Substitutions in a nanobody against SixA

The target is the phosphohistidine phosphatase SixA from Snodgrassella: MDLILWRHAEAEDNWNDMARKLTSKGHQQAKLSALWLQQHLPNNYQVYCSEAVRAQQTANYLKQSLTIHKSLNPDSHPLNLATFLQQQQPTATQIWVGHQPWIGQFCAYLLNGVWLPQQFWSVKKSAFWWFDIRFNQQRHQARLKVALSPTALK

The starting nanobody, numbered sequentially along its chain: QVQLQESGGGLVQAGGSLRLSCTASGRTISDQMVGWFRQAPGKEREFVATVRGRTGRTDYADSVKGRFTISRDNAKNTVYLQMNSLKPEDTAVYYCAALFRRGFGSDLSTVYWGQGTQVTVSS

In silico complex, binder last:
């Protein structure tokens, strides 16, 4: 399975967190990330994103159908994401657009093979981490293929 | 911990003015989004005005545009609400709020609230 974890781009503050929209800079960040991803993705892939407007606006730069999934929402727990991952097809290519800290926590979970609550990686706004994941009897082996941020793509 | 202290509320005649203050302690609010909300008896708390930390951009509820002005004094760690041309419908408890991220690099946030200050506008 190929899994791309993509943090939403820079967003404005809003008293309604789920309604926060991308800044002008956030739109540029998301566009850069999406252009790179479009050049390296296979023809068939699925895009999942959180309900948050900022995640949907980020994901929309891929110009693909989005599947909204609550497991990707800002307050999600890495173990809920591990459950969601186990439901996916082993040959799938998927992009999950979401939020820190759970993206960085899930990156650590994938690489370490176990969930450790103090461990997470710094994933910058609109950065993405691309994993190759294999499953054996509900265990996973993940290899990091790519980790890029928009500043590296300018 | 952040504590927000409102002051400047009171009784005023319609057409009058009041200036509310919100002073923060525990942390600075210079880079934070800070706002004013109000709650009239029997109603839900509603947005009044906000000032954004990074840009200093302000936004107002339609009901107060042109009458209220939000401003910030970072040296005093204080946000003000200048309320002019007050109307009886402006009568409410006014609350200060400040939004903080839950750590460096997090997309999660916490909103801190003051205890509120009463504004009463008589006709």

All structures and binding changes here are computed predictions, not observations.

The first trial is p.Arg52Glu + p.Arg102Tyr + p.Asp107Gly. Binder Arg52 (CDR2) hydrogen-bonds to target Asp13's backbone, while Arg102 (CDR3) has no steady contact. Asp107 (CDR3) forms a salt bridge with target Arg7, hydrogen-bonds to His8 and Gln100, and rests against His99. What these substitutions do is greatly reduce predicted binding, so the start remains the best design so far. Glycine gives up those bonds, and Glu52 sits near target Glu12, probably repelling it.

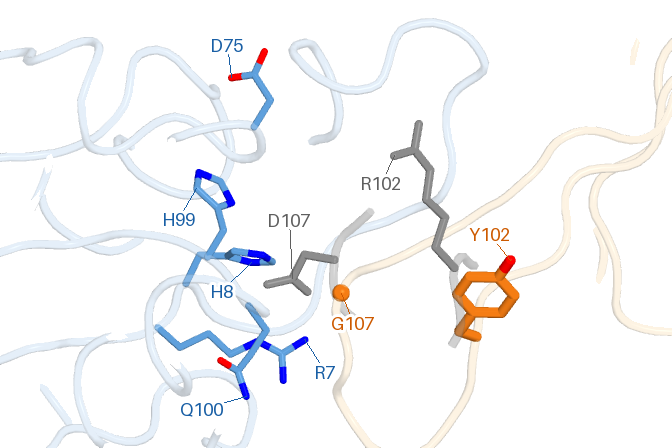
Substitutions p.Asp107Gly + p.Arg102Tyr (old side chains gray, new orange) with target Arg7, His8 and Gln100 (blue). Only one of the repeated predictions is pictured each time, with dashes for its possible hydrogen bonds; a bond that most other predictions lack is treated as absent in the text.

Next comes p.Met33Leu + p.Asp107Asn + p.Ser109Asn. Met33 (CDR1) lies against target Asp13, Asn14 and Trp15; Ser109 (CDR3) grazes target Asp17. The predicted outcome is a decline. Leu33 keeps methionine's contacts, but the binder shifts and Asn107 touches only target Asp75, suggesting that aspartate's shape without its charge is insufficient.

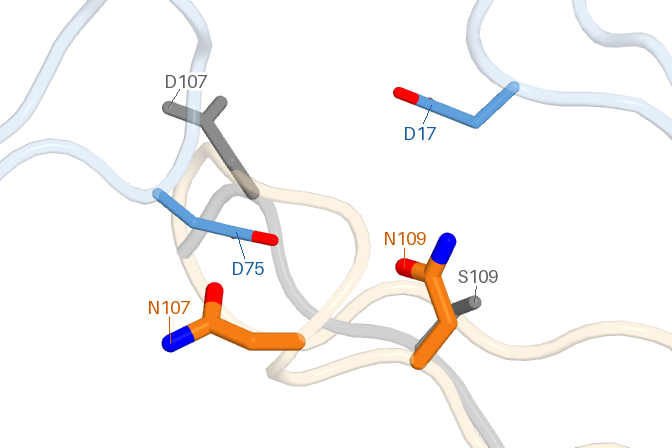
Substitutions p.Asp107Asn + p.Ser109Asn with target Asp17 and Asp75, the old binder overlaid on the new pose.

In p.Arg57Ser + p.Arg101Pro + p.Arg102Tyr, Arg57 (CDR2) starts out brushing target Glu12, and Arg101 (CDR3) pairs with target Asp13 while near Arg20. Bottom line: poorer predicted binding. No replacement makes steady contact. Losing several positive charges near an acidic loop may be responsible.

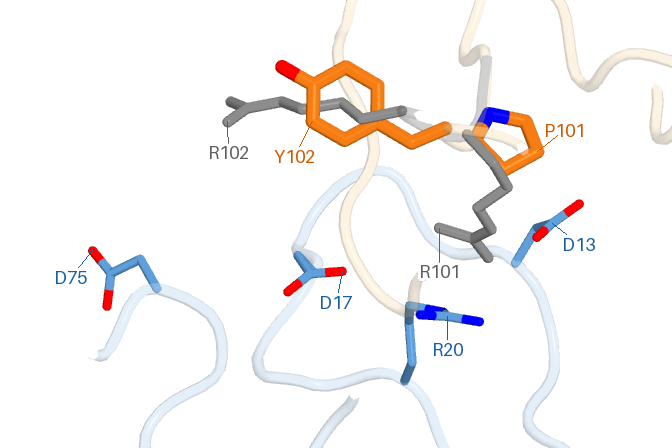
Substitutions p.Arg101Pro + p.Arg102Tyr with target Asp13, Arg20 and Asp75.

The trial p.Arg52His + p.Leu99Trp + p.Asp107Trp changes both polar contacts and Leu99 (CDR3), which leans on target Trp15. We'd expect much weaker binding than the best design so far. No reliable pose emerges; the tryptophans may be too bulky.

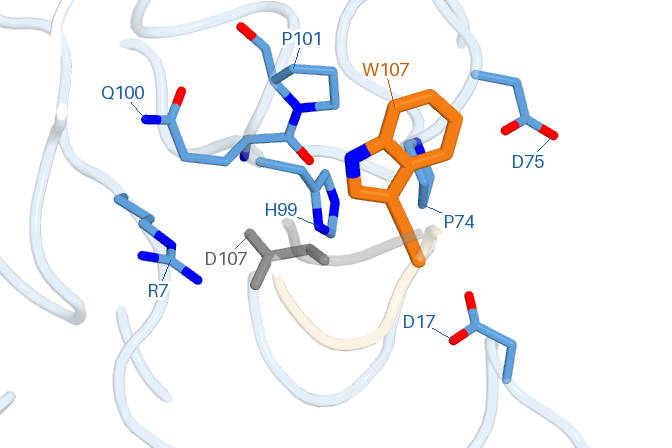
Substitution p.Asp107Trp with target Arg7, His99 and Gln100.

Now take p.Ala97Leu + p.Ser106Thr + p.Asp107Glu, all in CDR3. Ala97 contacts target Trp15, and Ser106 skims target Arg7, Gln100 and Pro101. These substitutions sharply reduce predicted binding. Leu97 retains Trp15 and Thr106 meets Pro101. Glu107 pairs with target Arg7 and Arg20 but loses the hydrogen bonds to His8 and Gln100, so length probably matters alongside charge.

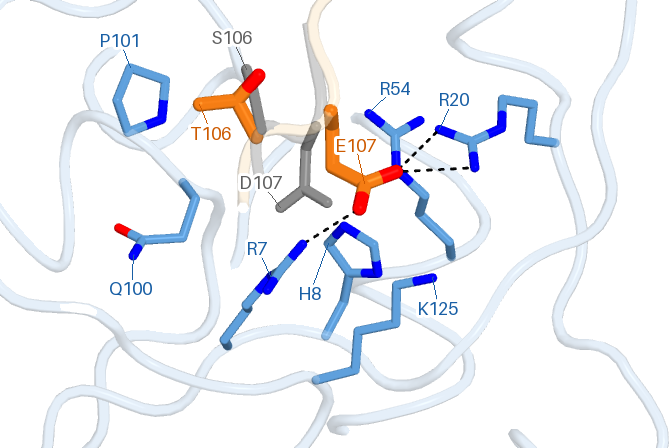
Substitutions p.Asp107Glu + p.Ser106Thr with target Arg7, Arg20 and Pro101.

With p.Met33Pro + p.Arg52Lys + p.Arg57Lys, the changes fall on residues facing the target's Glu12–Trp15 loop. The modelled outcome is a decline. Pro33 keeps only Trp15, which loses binder Phe47 and Thr50, and neither lysine holds a contact. Lysine preserves charge but may not reproduce arginine's hydrogen-bonding geometry.

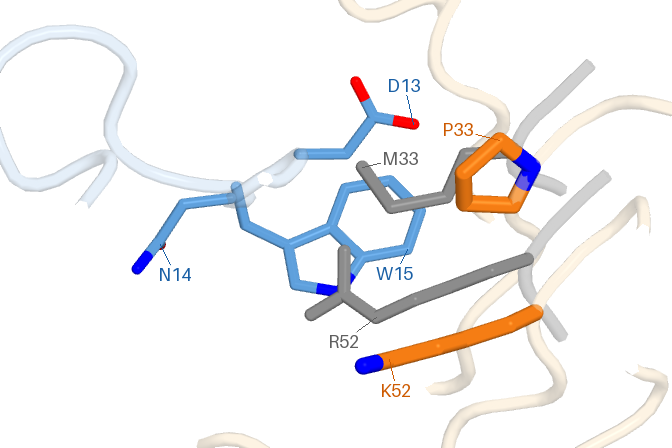
Substitutions p.Met33Pro + p.Arg52Lys with target Asp13, Asn14 and Trp15.

The trial p.Arg101Lys + p.Asp107Ala + p.Ser109Arg alters the CDR3 contacts with target Asp13, Arg7 and Asp17, respectively. Bottom line: poorer predicted binding. In a shifted pose, Lys101 still pairs with Asp13, and Arg109 pairs with Asp17 while approaching target Arg20. Ala107 merely touches target Gln100, a loss the added salt bridge apparently cannot offset.

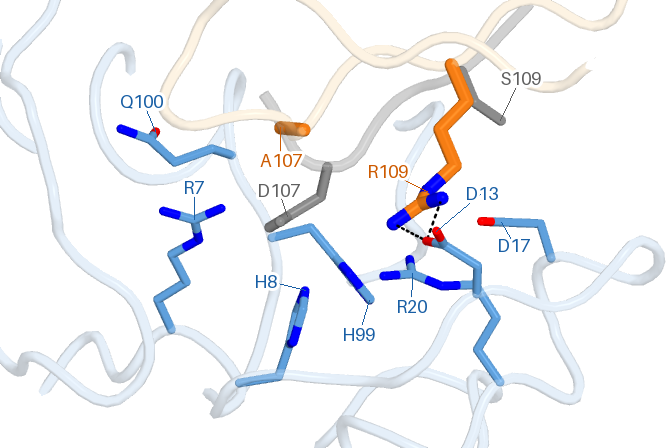
Substitutions p.Asp107Ala + p.Ser109Arg with target Arg7, Asp17 and Gln100.

In p.Gly35Pro + p.Ala98Phe + p.Asp107His, the aspartate changes alongside Gly35 (CDR1) and Ala98 (CDR3), both at the fringe of target Trp15. We'd expect far weaker binding. The complex cannot be placed confidently; besides the lost charge, proline and phenylalanine might disturb the nanobody's fold.

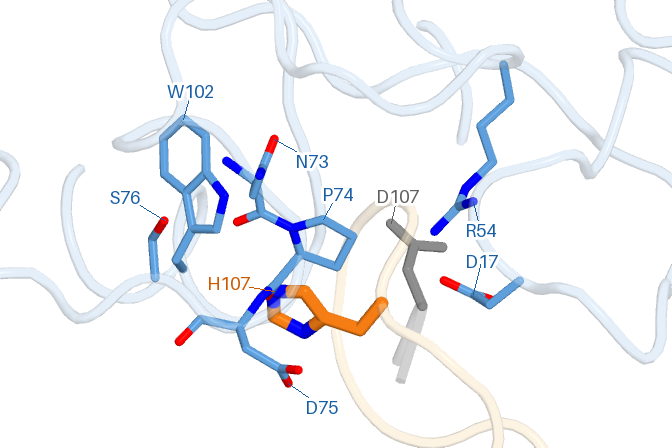
Substitution p.Asp107His, overlaid on the earlier pose, with target Arg54, Pro74 and Asp75.

Consider p.Thr50Asn + p.Arg101His + p.Gly105Tyr. Thr50 (CDR2) hydrogen-bonds to target Trp15, Arg101 pairs with target Asp13, and Gly105 (CDR3) grazes target Arg7 and Gln100. These substitutions leave predicted binding about where it was and are not kept. Asn50 and His101 hydrogen-bond to the same partners, plausibly standing in for their predecessors, while Tyr105 reaches target Ser122.

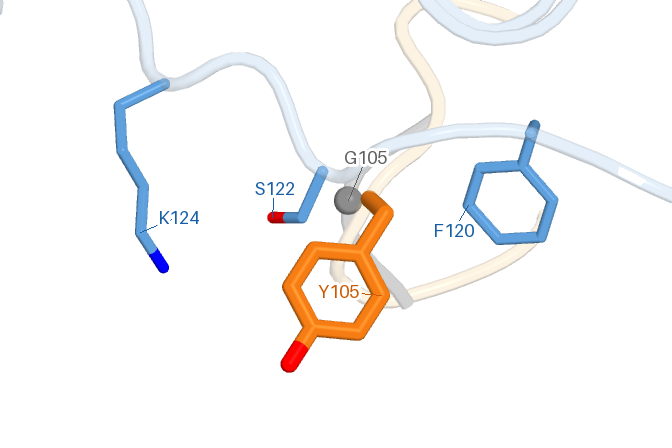
Substitution p.Gly105Tyr with target Phe120, Ser122 and Lys124.

The trial p.Val34Trp + p.Gly35Val + p.Asp107Tyr enlarges the aspartate and two CDR1 residues that scarcely meet target Trp15. The predicted outcome is a steep decline. Without a dependable pose, crowding and lost charge remain conjectures.

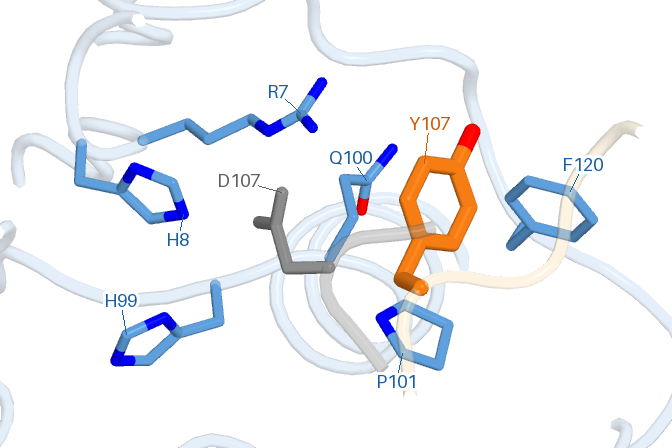
Substitution p.Asp107Tyr with target Arg7, His8 and Phe120.

In p.Gly35Trp + p.Arg54Tyr + p.Asp107Tyr, the newly varied residue is binder Arg54 (CDR2), lightly touching target Glu10. Bottom line: much poorer predicted binding. Again the pose is uncertain, and changes at 35 and 107 are shared suspects.

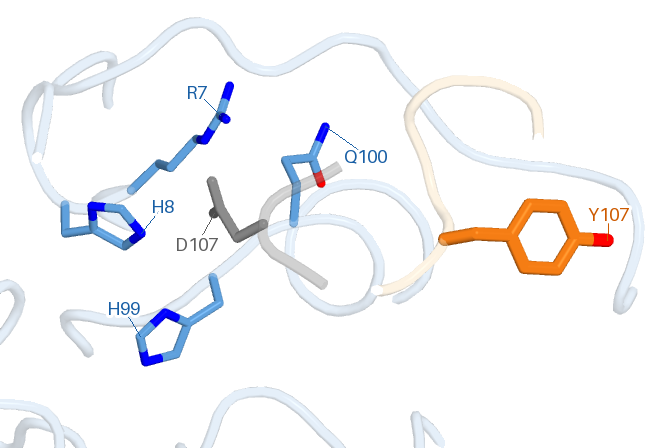
Substitution p.Asp107Tyr, overlaid on the earlier pose, with target Arg7, His8 and Gln100.

Next, p.Met33Pro + p.Arg101Pro + p.Leu108Arg revisits two residues beside target Asp13 and adds Leu108 (CDR3), which rests on target Pro74, Asp75 and Pro101. We'd expect binding on par with the best design so far, which stays. Arg108 and binder Arg102 now pair with Asp75, and Asp107 gains backbone hydrogen bonds with target Arg20 and Arg54. These gains may balance contacts lost around target Asp13 and Trp15.

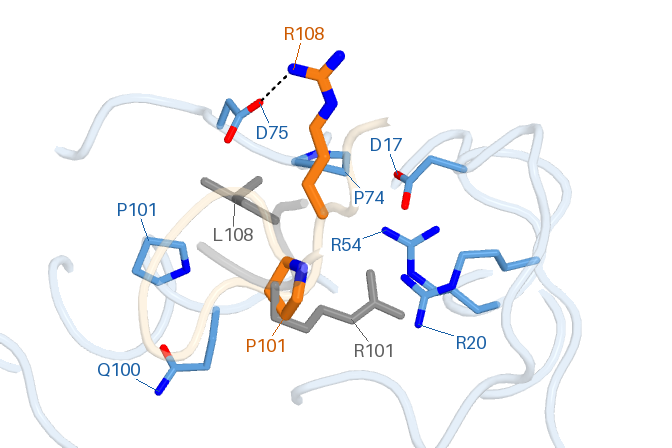
Substitutions p.Leu108Arg + p.Arg101Pro with target Pro74, Asp75 and Pro101.

The trial p.Ala98Ile + p.Leu99Ala + p.Asp107Asn redistributes bulk beside target Trp15 and neutralizes the partner of target Arg7. This greatly reduces predicted binding. No trustworthy pose results, so contacts cannot apportion the loss.

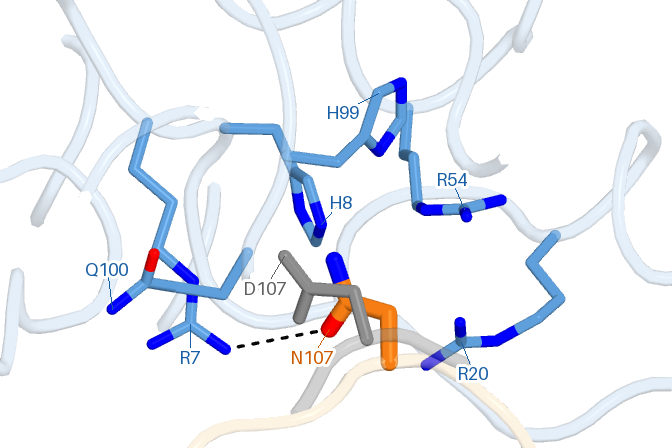
Substitution p.Asp107Asn with target Arg7, His8 and Arg20.

In p.Gln32Arg + p.Leu99Val + p.Leu108Arg, Gln32 (CDR1) initially has no steady contact, while the leucines lie on target Trp15 and around Asp75. The predicted outcome is an improvement, making this the best design so far. Arg32 pairs with target Asp13, Val99 touches Asp13 and Trp15, and Arg108 pairs with Asp75 while keeping Pro74. Asp107 regains the extra backbone bonds, though binder Phe47 and Thr50 lose their Trp15 interactions. Matching acidic residues with arginines probably helps, but no substitution is isolated.

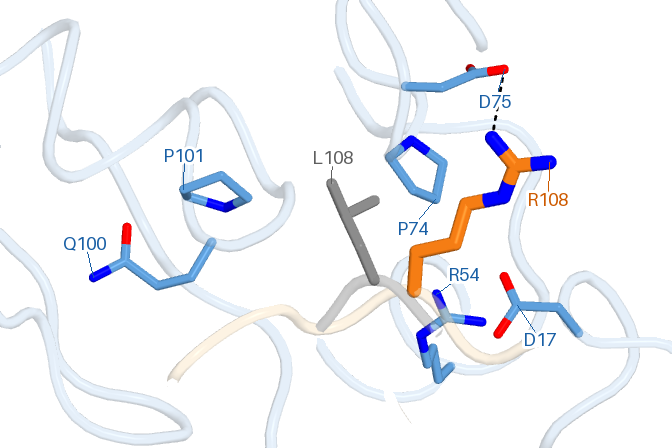
Substitution p.Leu108Arg with target Pro74, Asp75 and Pro101.

On this new background comes p.Gly35Ser + p.Asp107Pro + p.Ser109Asn. Gly35 and Asp107 retain their partners, and Ser109 now hydrogen-bonds to target Asp17. Bottom line: far poorer predicted binding. The pose is unresolved; proline lacks both a carboxylate and a backbone NH, which could dismantle the bonding at 107.

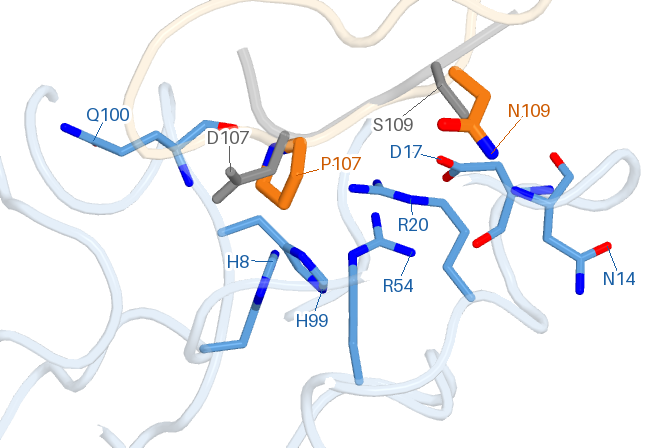
Substitutions p.Asp107Pro + p.Ser109Asn, overlaid on the earlier pose, with target His8, Asp17 and Gln100.

The trial p.Met33Leu + p.Val34Ala + p.Ser109Leu changes Met33, now also backbone-bonded to target Asp13, along with Val34 beside target Trp15 and Ser109 beside Asp17. We'd expect stronger binding, and all three are kept. Leu33 and Ala34 preserve their predecessors' contacts. Leu109 keeps a backbone bond to Asp17 and settles against target Asp13 and Arg20. That packing may explain the gain, even though binder Arg101 leaves Asp13 and approaches the positive target residues Arg7 and Lys125.

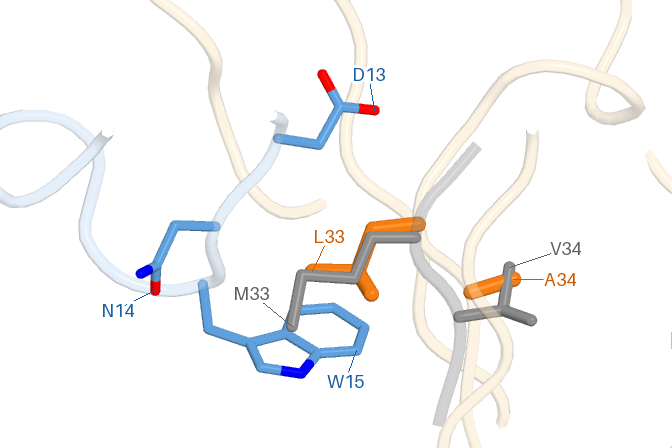
Substitutions p.Met33Leu + p.Val34Ala with target Asp13, Asn14 and Trp15.

The overall best carries p.Gln32Arg + p.Met33Leu + p.Val34Ala + p.Leu99Val + p.Leu108Arg + p.Ser109Leu, with a confident modelled interface and far better predicted binding than the start: QVQLQESGGGLVQAGGSLRLSCTASGRTISDRLAGWFRQAPGKEREFVATVRGRTGRTDYADSVKGRFTISRDNAKNTVYLQMNSLKPEDTAVYYCAAVFRRGFGSDRLTVYWGQGTQVTVSS

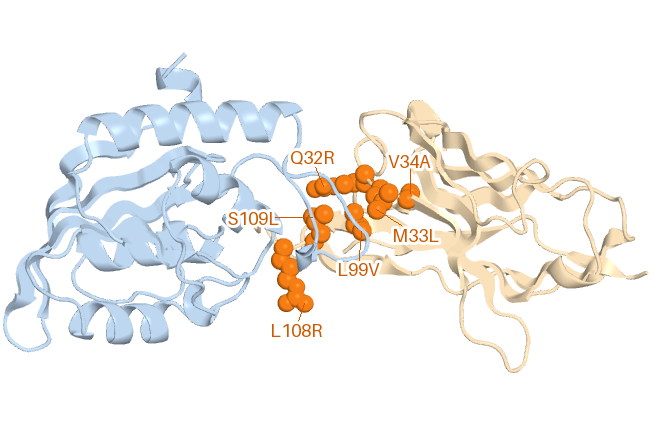
The final complex, target pale blue and binder pale orange, with changed side chains as orange spheres.

The predictions favor, above all, aspartate at binder position 107, short and negatively charged among target Arg7, His8 and Gln100. Every variant replacing it fares worse, although other substitutions always accompany the change. They also favor arginines facing acidic target residues: 32 and 52 by Asp13, 54 by Glu10, and 102 and 108 by Asp75. Target Trp15 is best served by a largely nonpolar cradle of binder Leu33, Phe37, Thr50, Ala97, Val99 and Val111, with Leu109 packing nearby on target Asp13 and Arg20.

Position 101 appears more tolerant. The predictions argue against replacing Asp107, even conservatively, or Arg52, especially with an acid near target Glu12. More tentatively, they discourage enlarging Gly35 or Ala98, which change only in company with Asp107.